Client: How does a binder grip a surface where exposed methionines lie among acidic and basic side chains? My target is a winged helix-turn-helix transcriptional regulator from candidate phyla bacteria, and my binder is a nanobody, numbered sequentially along its chain.

Target: MLLEKQIEKLQKKVRSEESGYPLMFSALGDNGRFAIFKLLTEHKDLCVTDISRILNVSVPAASHQLKVLETAGLVLRERMGQMICYCIKKDDPTVRVLLKMFK

Starting nanobody: QVQLQESGGGLVQAGGSLRLSCAASGSTFDVMGMTWYRQAPGKQREWVATMLSSGRLHYASSVEGRFTLSRDNAKNTVYLQMNSLKPEDTAVYYCNLRRGGESYWGQGTQVTVSS

Predicted structure:
């Protein structure tokens, strides 16, 4: 059983902690988005049109799912001439920890 | 930090050829690819060609068949071979590299095609 002083310490810790994990797991909790994320861990230069063709969905549908992953901080959107492509946000410390699950 | 240096521009007669180089220095880890743009006086900058990190190549319709991308990974350099040059190819050519949401540009190299 924890002491009252220990309880107070943990209350402050819980209230002050911020984590990117809840939003990231929520975004990955969909079969389609998980599949897209996994593809991006395996290939650096997939564009929206590639993902649309691989998953056999419309370009708008692929784009929407990629935007959800981007908003969750998992991937970066990159304009490459006339193409829109995505890559893993590898520089994010939370994403780096998450990526260990895919090795 | 990534630094880009274009070279290989110059004056050439119509129908001639030039090879542009874009040398990258600094950290190029996680680079998605390299893109060539060009800008003629009084015009908007236009996309010319892109090499994705996988080696996949994409060209603007106005240059396809005449321009060819290649690379030397040991030198971190992408080349744009420009054949059958036309006066309308006259422009300052820029290379662009995107990494981690950042955009890096060279200073440009002038290409002038005389008729």
């Amino acid at each position: 059983m924890l002491l009252e002083k220990q309880i107070e310490k943990l209350q402050k810790k819980v209230r002050s902690e911020e984590s990117g994990y809840p939003l990231m797991f929520s975004a990955l909790g969909d079969n389609g988005r998980f599949a897209i994320f996994k593809l991006l861990t395996e290939h650096k230069d997939l564009c929206v049109t590639d993902i649309s063709r691989i998953l056999n969905v419309s370009v708008p549908a692929a784009s929407h799912q990629l935007k959800v992953l981007e908003t969750a901080g998992l991937v970066l959107r990159e304009r490459m001439g006339q193409m829109i492509c995505y890559c893993i946000k590898k520089d994010d410390p939370t994403v780096r920890v998450l990526l260990k699950m895919f090795k | 930090q990534v630094q880009l240096q274009e070279s290989g521009g110059g004056l050439v007669q119509a129908g001639g050829s030039l090879r542009l180089s874009c040398a990258a220095s600094g950290s190029t880890f996680d680079v998605m690819g390299m893109t060539w743009y060009r800008q003629a006086p009084g015009k908007q900058r236009e996309w010319v060609a892109t090499m994705l990190s996988s080696g996949r190549l994409h060209y603007a319709s106005s240059v396809e068949g005449r321009f060819t991308l290649s690379r030397d990974n040991a030198k971190n350099t992408v080349y744009l071979q420009m054949n059958s040059l036309k006066p309308e190819d006259t422009a300052v050519y820029y290379c662009n590299l995107r990494r981690g949401g950042e955009s890096y540009w060279g200073q440009g190299t002038q290409v002038t095609v005389s008729s």

Consultant: It has to cover the greasy atoms while leaving the charged ones partners or water. Nothing here is measured; structures and outcomes alike are computed. At the start, binder M32, T50 and L52 rest against target M80. Binder S54 and R56 engage target D45, while binder R98 pairs with target E78 and binder D30 with target K90.

Client: Could D30R+L52M+R98L boost binding to the target?

Consultant: No, it is predicted to reduce binding sharply, and no reliable pose emerges. The edits remove the salt bridges to target K90 and E78 and alter a side chain covering target M80. Any of these could contribute.

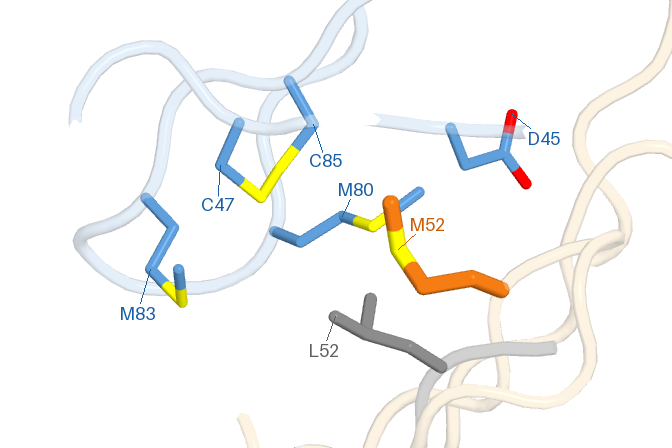
L52M near target D45, M80 and M83, with the old side chain gray, the new one orange and target residues blue, as in all the close-ups. Each close-up shows one of several predicted models, with close polar atoms joined by dashes; only those that persist from model to model count as bonds in the text.

Client: What is your best estimate for S54K: does it strengthen, weaken or preserve binding?

Consultant: Weakens, by this estimate. The CDR2 serine hydrogen-bonds to target D45 through both backbone and side chain. Lysine offers a complementary charge, yet the mutant has no dependable pose, so I suspect short-range geometry matters more here.

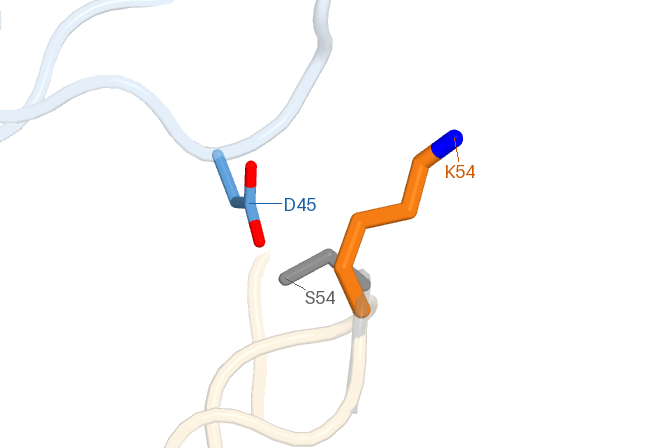
S54K beside target D45.

Client: Is binding diminished in the G33S+L52R+R98G mutant?

Consultant: Yes, greatly diminished in the prediction, with the docking left uncertain. Arginine puts a charge where leucine lay against target M80 and M83, and glycine gives up the bridge to target E78. The serine's share cannot be separated out.

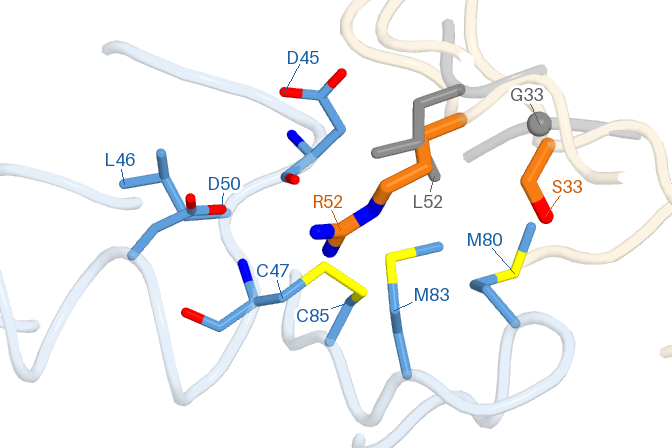
L52R and G33S laid onto the earlier pose, near target D45, M80 and M83.

Client: Could S54H+H58M+R98Y improve binding?

Consultant: No, it is expected to cost a great deal. The edits replace binder residues touching target D45, M83 and E78, respectively. Lost polar pairing is a plausible cause, but there is no trustworthy pose to inspect.

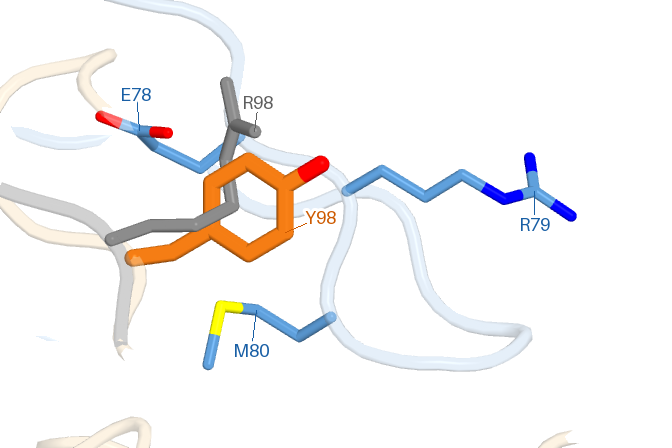
R98Y laid onto the earlier pose, near target E78, R79 and M80.

Client: Would you estimate that G100Q strengthens, weakens or preserves binding?

Consultant: Strengthens, by a large predicted margin. The CDR3 glycine only grazes target L76 and E78. Glutamine lies against target L76, K90 and D91 and hydrogen-bonds to the backbone of I88, K90 and D91. Its amide can both donate and accept hydrogen bonds, which probably suits that exposed main chain. This becomes the current lead.

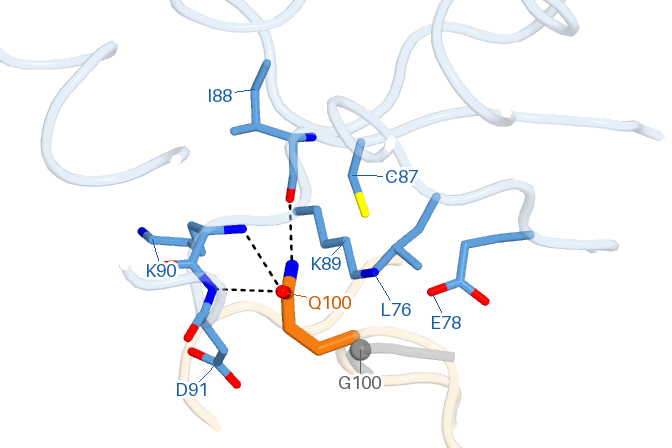
G100Q among target L76, I88, K90 and D91.

Client: Is binding diminished with S54V+R56Y+Q100R?

Consultant: Yes, the prediction falls steeply and gives no clear pose. The binder loses a hydroxyl facing target D45, salt bridges to target D45 and D50, and the new amide. Arginine's side chain cannot accept hydrogen bonds as glutamine's does, though the blame may be shared.

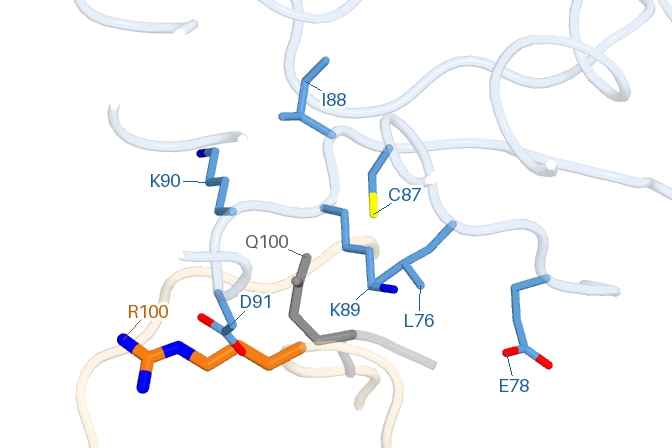
Q100R near target L76, I88, K90 and D91.

Client: Could M32T+T35Q+R98T boost binding?

Consultant: Yes, it is predicted to. In CDR1, T32 covers less than methionine but adds a hydrogen bond to target E78. Q35 packs against target M80 and bonds to the G81 backbone, both of which threonine scarcely reached. Binder T98 still touches target E78 and M80, without the salt bridge. Neutral hydrogen bonds may compensate for that ion pair, though no edit is isolated. All three join G100Q in the current lead.

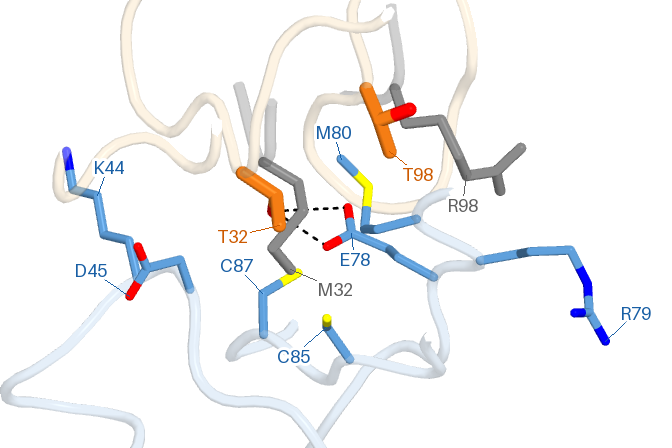
M32T and R98T around target D45, E78 and M80.

Client: What is your estimate for Q35W+T50I+S53R?

Consultant: Much weaker binding, by this estimate, and no settled pose. Tryptophan replaces the amide bonded to target G81, isoleucine enlarges a contact with target M80, and arginine replaces a serine hardly touching target D45. Crowding is a reasonable guess.

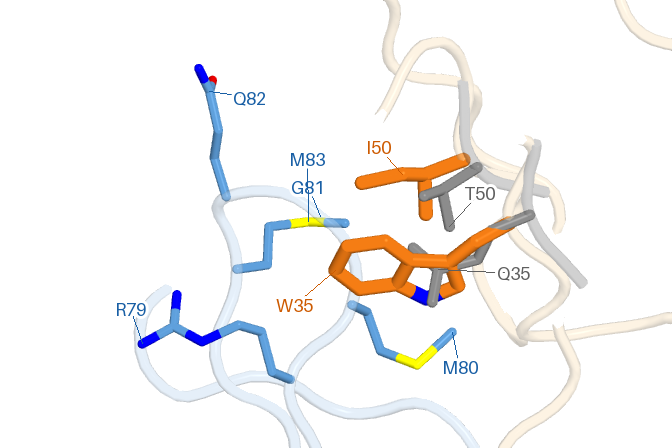
Q35W and T50I laid onto the earlier pose, near target M80, G81 and M83.

Client: Is binding diminished in V31G+T32Y+S54N?

Consultant: Yes, diminished, according to the prediction. Binder position 31 merely brushes target K44 either way. Y32 loses threonine's bond to target E78 and its packing, while N54 loses serine's bonds to target D45. Binder S53 takes over bonding to D45, but the salt bridges to D45 and K90 disappear. The larger side chains may fit poorly.

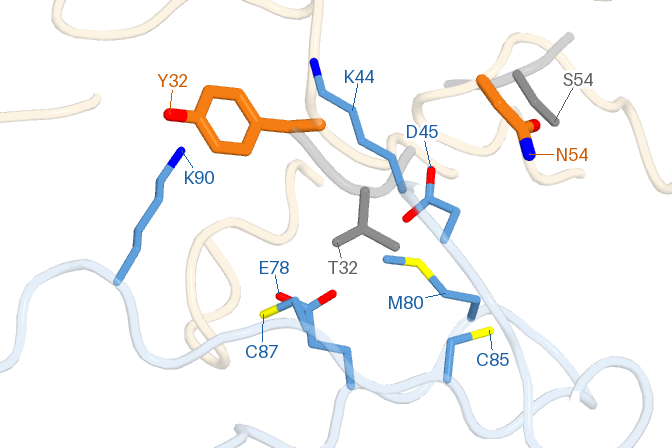
T32Y and S54N with target D45, E78, M80 and K90.

Client: Could G33Y+Q35I+T98R raise the affinity?

Consultant: No, the predicted affinity drops substantially. Y33 gains packing on target D45, E78 and M80, and R98 restores the salt bridge to E78. However, I35 cannot bond to the target's G81 backbone, and binder T32 loses its bond to E78. Added contact apparently fails to repay the disruption.

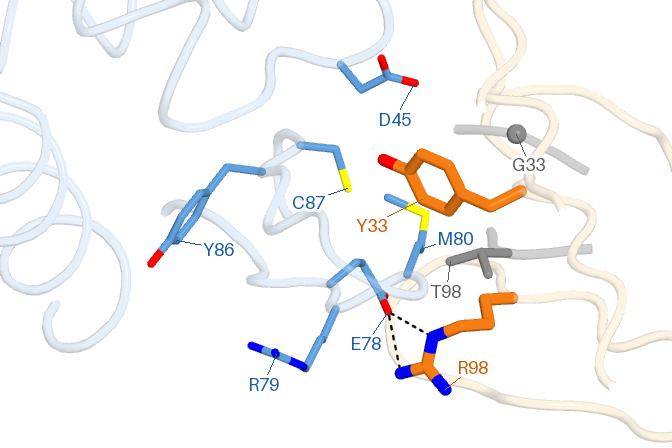
T98R and G33Y near target D45, E78 and M80.

Client: Does T32P+R56W+G101R strengthen, weaken or preserve binding, in your estimation?

Consultant: Weakens it severely, by this estimate, with no credible pose. Proline lacks the hydroxyl for target E78, and tryptophan cannot form salt bridges with target D45 and D50. Binder G101 bonds to E78 through its backbone, an arrangement that arginine might disturb.

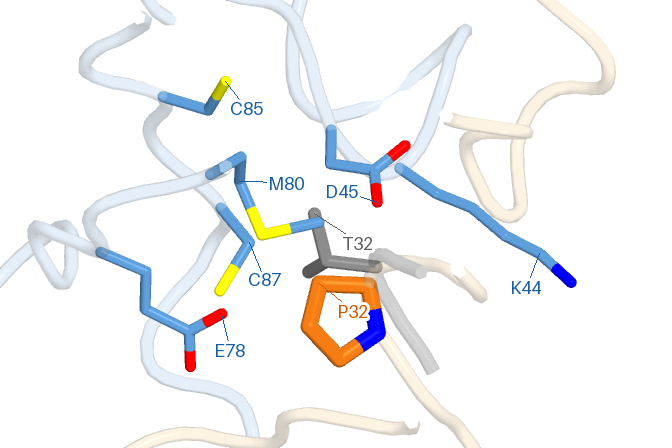
T32P near target D45, E78 and M80.

Client: Is binding diminished by L57K?

Consultant: No, it is predicted to stay about level. Neither side chain makes a lasting target contact at this CDR2 position, which probably explains the tolerance. The current lead keeps its leucine.

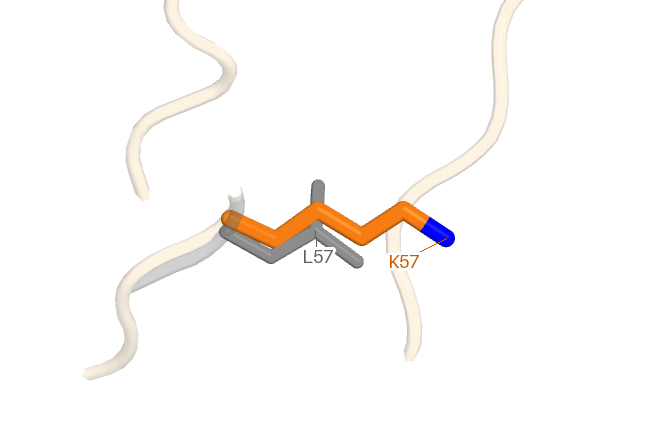
L57K, with no target residue near enough to draw.

Client: Could G33S alone boost binding?

Consultant: No, it is expected to reduce binding a great deal. Serine packs against target M80, which glycine only skims, but neighboring binder T32 loses its bond to target E78 and its contact with D45. Tyrosine here accompanied the same losses, so I infer that a side chain at 33 displaces its neighbor.

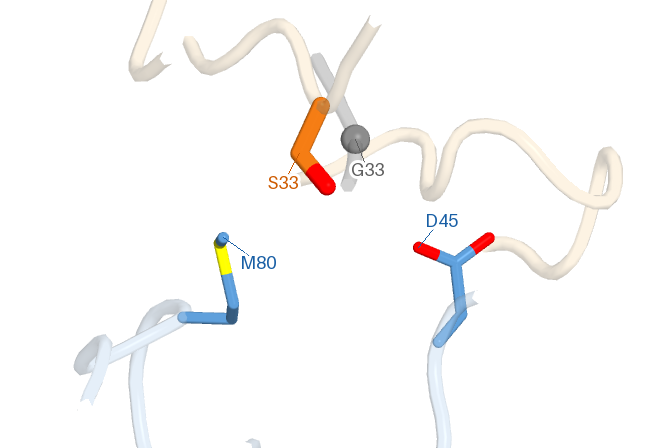
G33S beside target D45 and M80.

Client: What would you estimate for H58L?

Consultant: It weakens binding, by this estimate. Both side chains touch target M83, but binder L52 now loses its own contact with that methionine. Meanwhile, binder R99 and Q100 gain contacts with target D91, so the contacts do not clearly explain the decline.

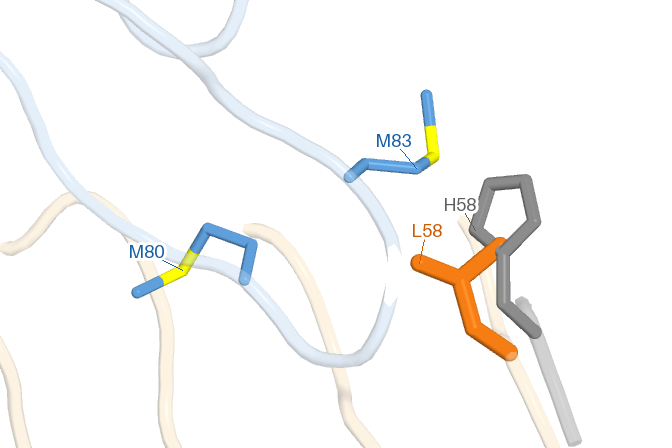
H58L near target M80 and M83.

Client: Is binding diminished in the L52I mutant?

Consultant: Yes, heavily, in the prediction. Isoleucine keeps contact with target D45 and M83 but misses M80. Binder T32 also leaves M80, and binder R56 loses its bridge to D45. The two isomers are similarly greasy, so branching nearer the backbone probably gives the wrong shape for covering M80.

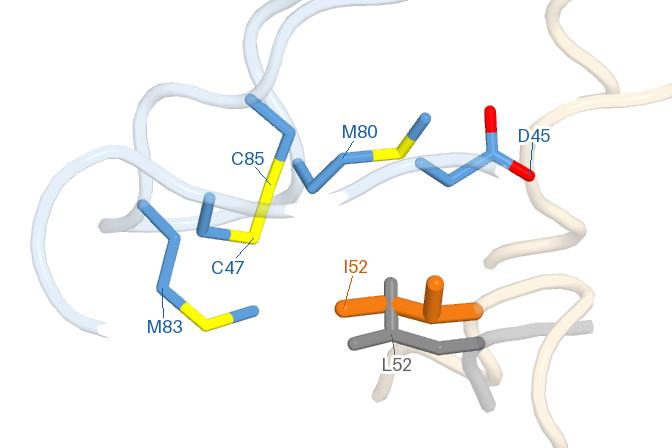
L52I among target D45, M80 and M83.

Client: Could T32N+Q35Y+S54Y improve binding?

Consultant: No, modelled binding falls a long way, and the pose is unresolved. The original side chains hydrogen-bond to target E78, G81 and D45, respectively. Their replacements can form hydrogen bonds too, but presumably have the wrong reach or bulk.

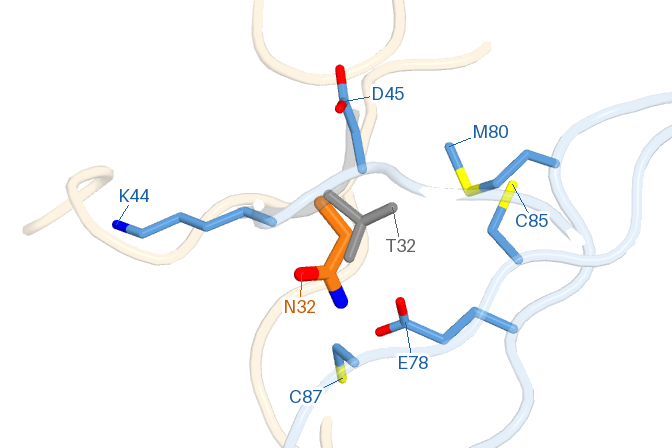
T32N laid onto the earlier pose, near target D45, E78 and M80.

Client: What is your best estimate for D30S+T32D+S54V?

Consultant: Far weaker binding, by this estimate. S30 gives up the salt bridge to target K90, and V54 no longer holds target D45. Binder D32 loses the bond to target E78 and brings a negative charge close to D45, where repulsion probably adds to the damage.

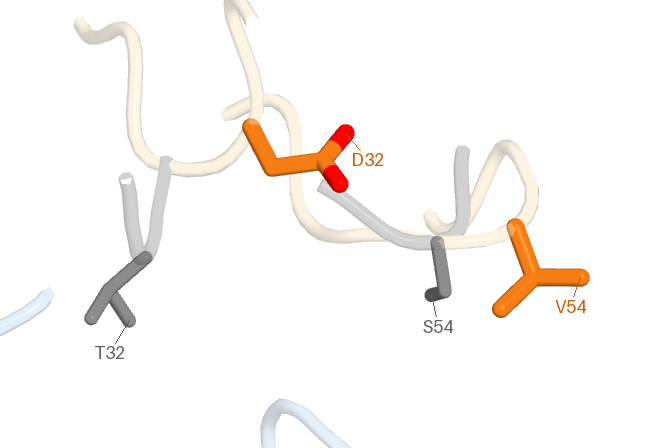
T32D and S54V, with the old binder laid onto the new pose and no target residue near enough to draw.

Client: Is binding diminished with F29D+L52F+H58L?

Consultant: No; it is predicted to be enhanced. Binder position 29 has no stable target contact before or after. F52 keeps target D45 and M80 and trades M83 for C47 and C85, while L58 covers M83. An aromatic face suits such sulfur-rich surroundings. Since H58L alone hurts, the ring plausibly drives the gain or makes L58 useful, but F29D cannot be excluded. All three enter the current lead.

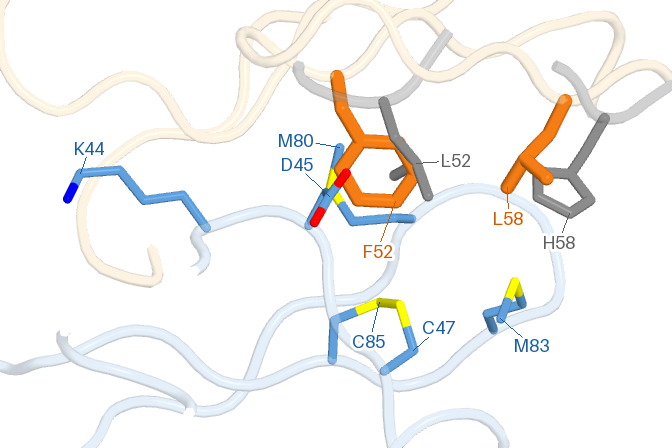
L52F and H58L against target C47, M80, M83 and C85.

Client: Could D30Q+Q35Y+G101R boost binding?

Consultant: No, it is predicted to reduce binding drastically, leaving no convincing pose. Q30 lacks the charge to pair with target K90, and Y35 replaces an amide now bonded to the target's R79 and G81 backbone. Arginine may also crowd binder 101's backbone bond to target E78.

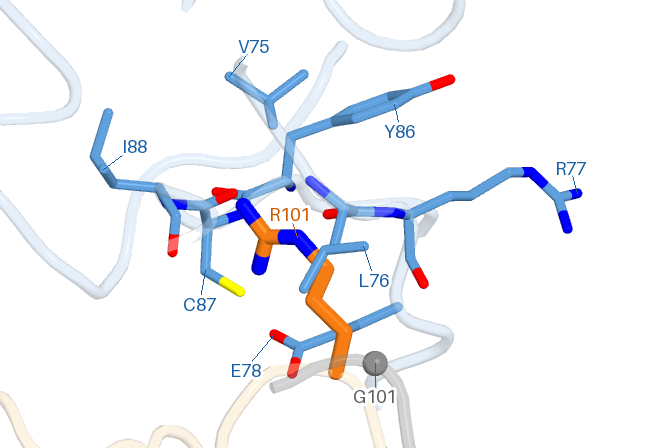
G101R laid onto the earlier pose, near target L76, R77 and E78.

Client: Which design comes out best overall?

Consultant: The one carrying F29D+M32T+T35Q+L52F+H58L+R98T+G100Q. Its interface is modelled with confidence, and its predicted binding is far better than the starting nanobody's.

Final nanobody: QVQLQESGGGLVQAGGSLRLSCAASGSTDDVTGMQWYRQAPGKQREWVATMFSSGRLLYASSVEGRFTLSRDNAKNTVYLQMNSLKPEDTAVYYCNLTRQGESYWGQGTQVTVSS

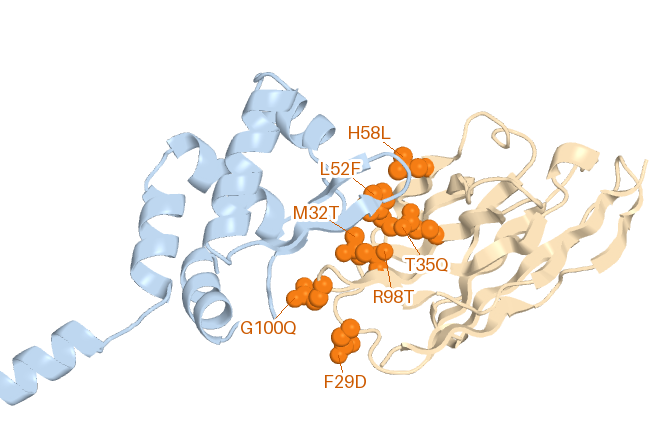
The whole final complex, with the target pale blue, the binder pale orange and side chains changed from the start as orange spheres.

Client: What does this target want from a binder?

Consultant: The predictions favor well-shaped nonpolar cover surrounded by precise hydrogen bonds. Binder F52 spreads over target C47, M80 and C85, with binder T50 also on M80, L58 on M83 and framework W47 on G81 and Q82.

They also favor glutamines that reach the target's backbone: binder Q100, the clearest single gain, at I88, K90 and D91, and binder Q35 at R79 and G81. Small hydroxyl side chains suit the target's acids, with binder T32 at E78 and S54 at D45. Binder T98 and the G101 backbone help enclose E78. Salt bridges join binder D30, R56 and R99 to target K90, D50 and D91, respectively.

They disfavor replacing glycine at binder 33, isoleucine at 52, lysine at 54 and leucine at 58 on its own. Bulk at 32 or 35 and an acid at 32 also look unwise, although that evidence comes only from combined edits.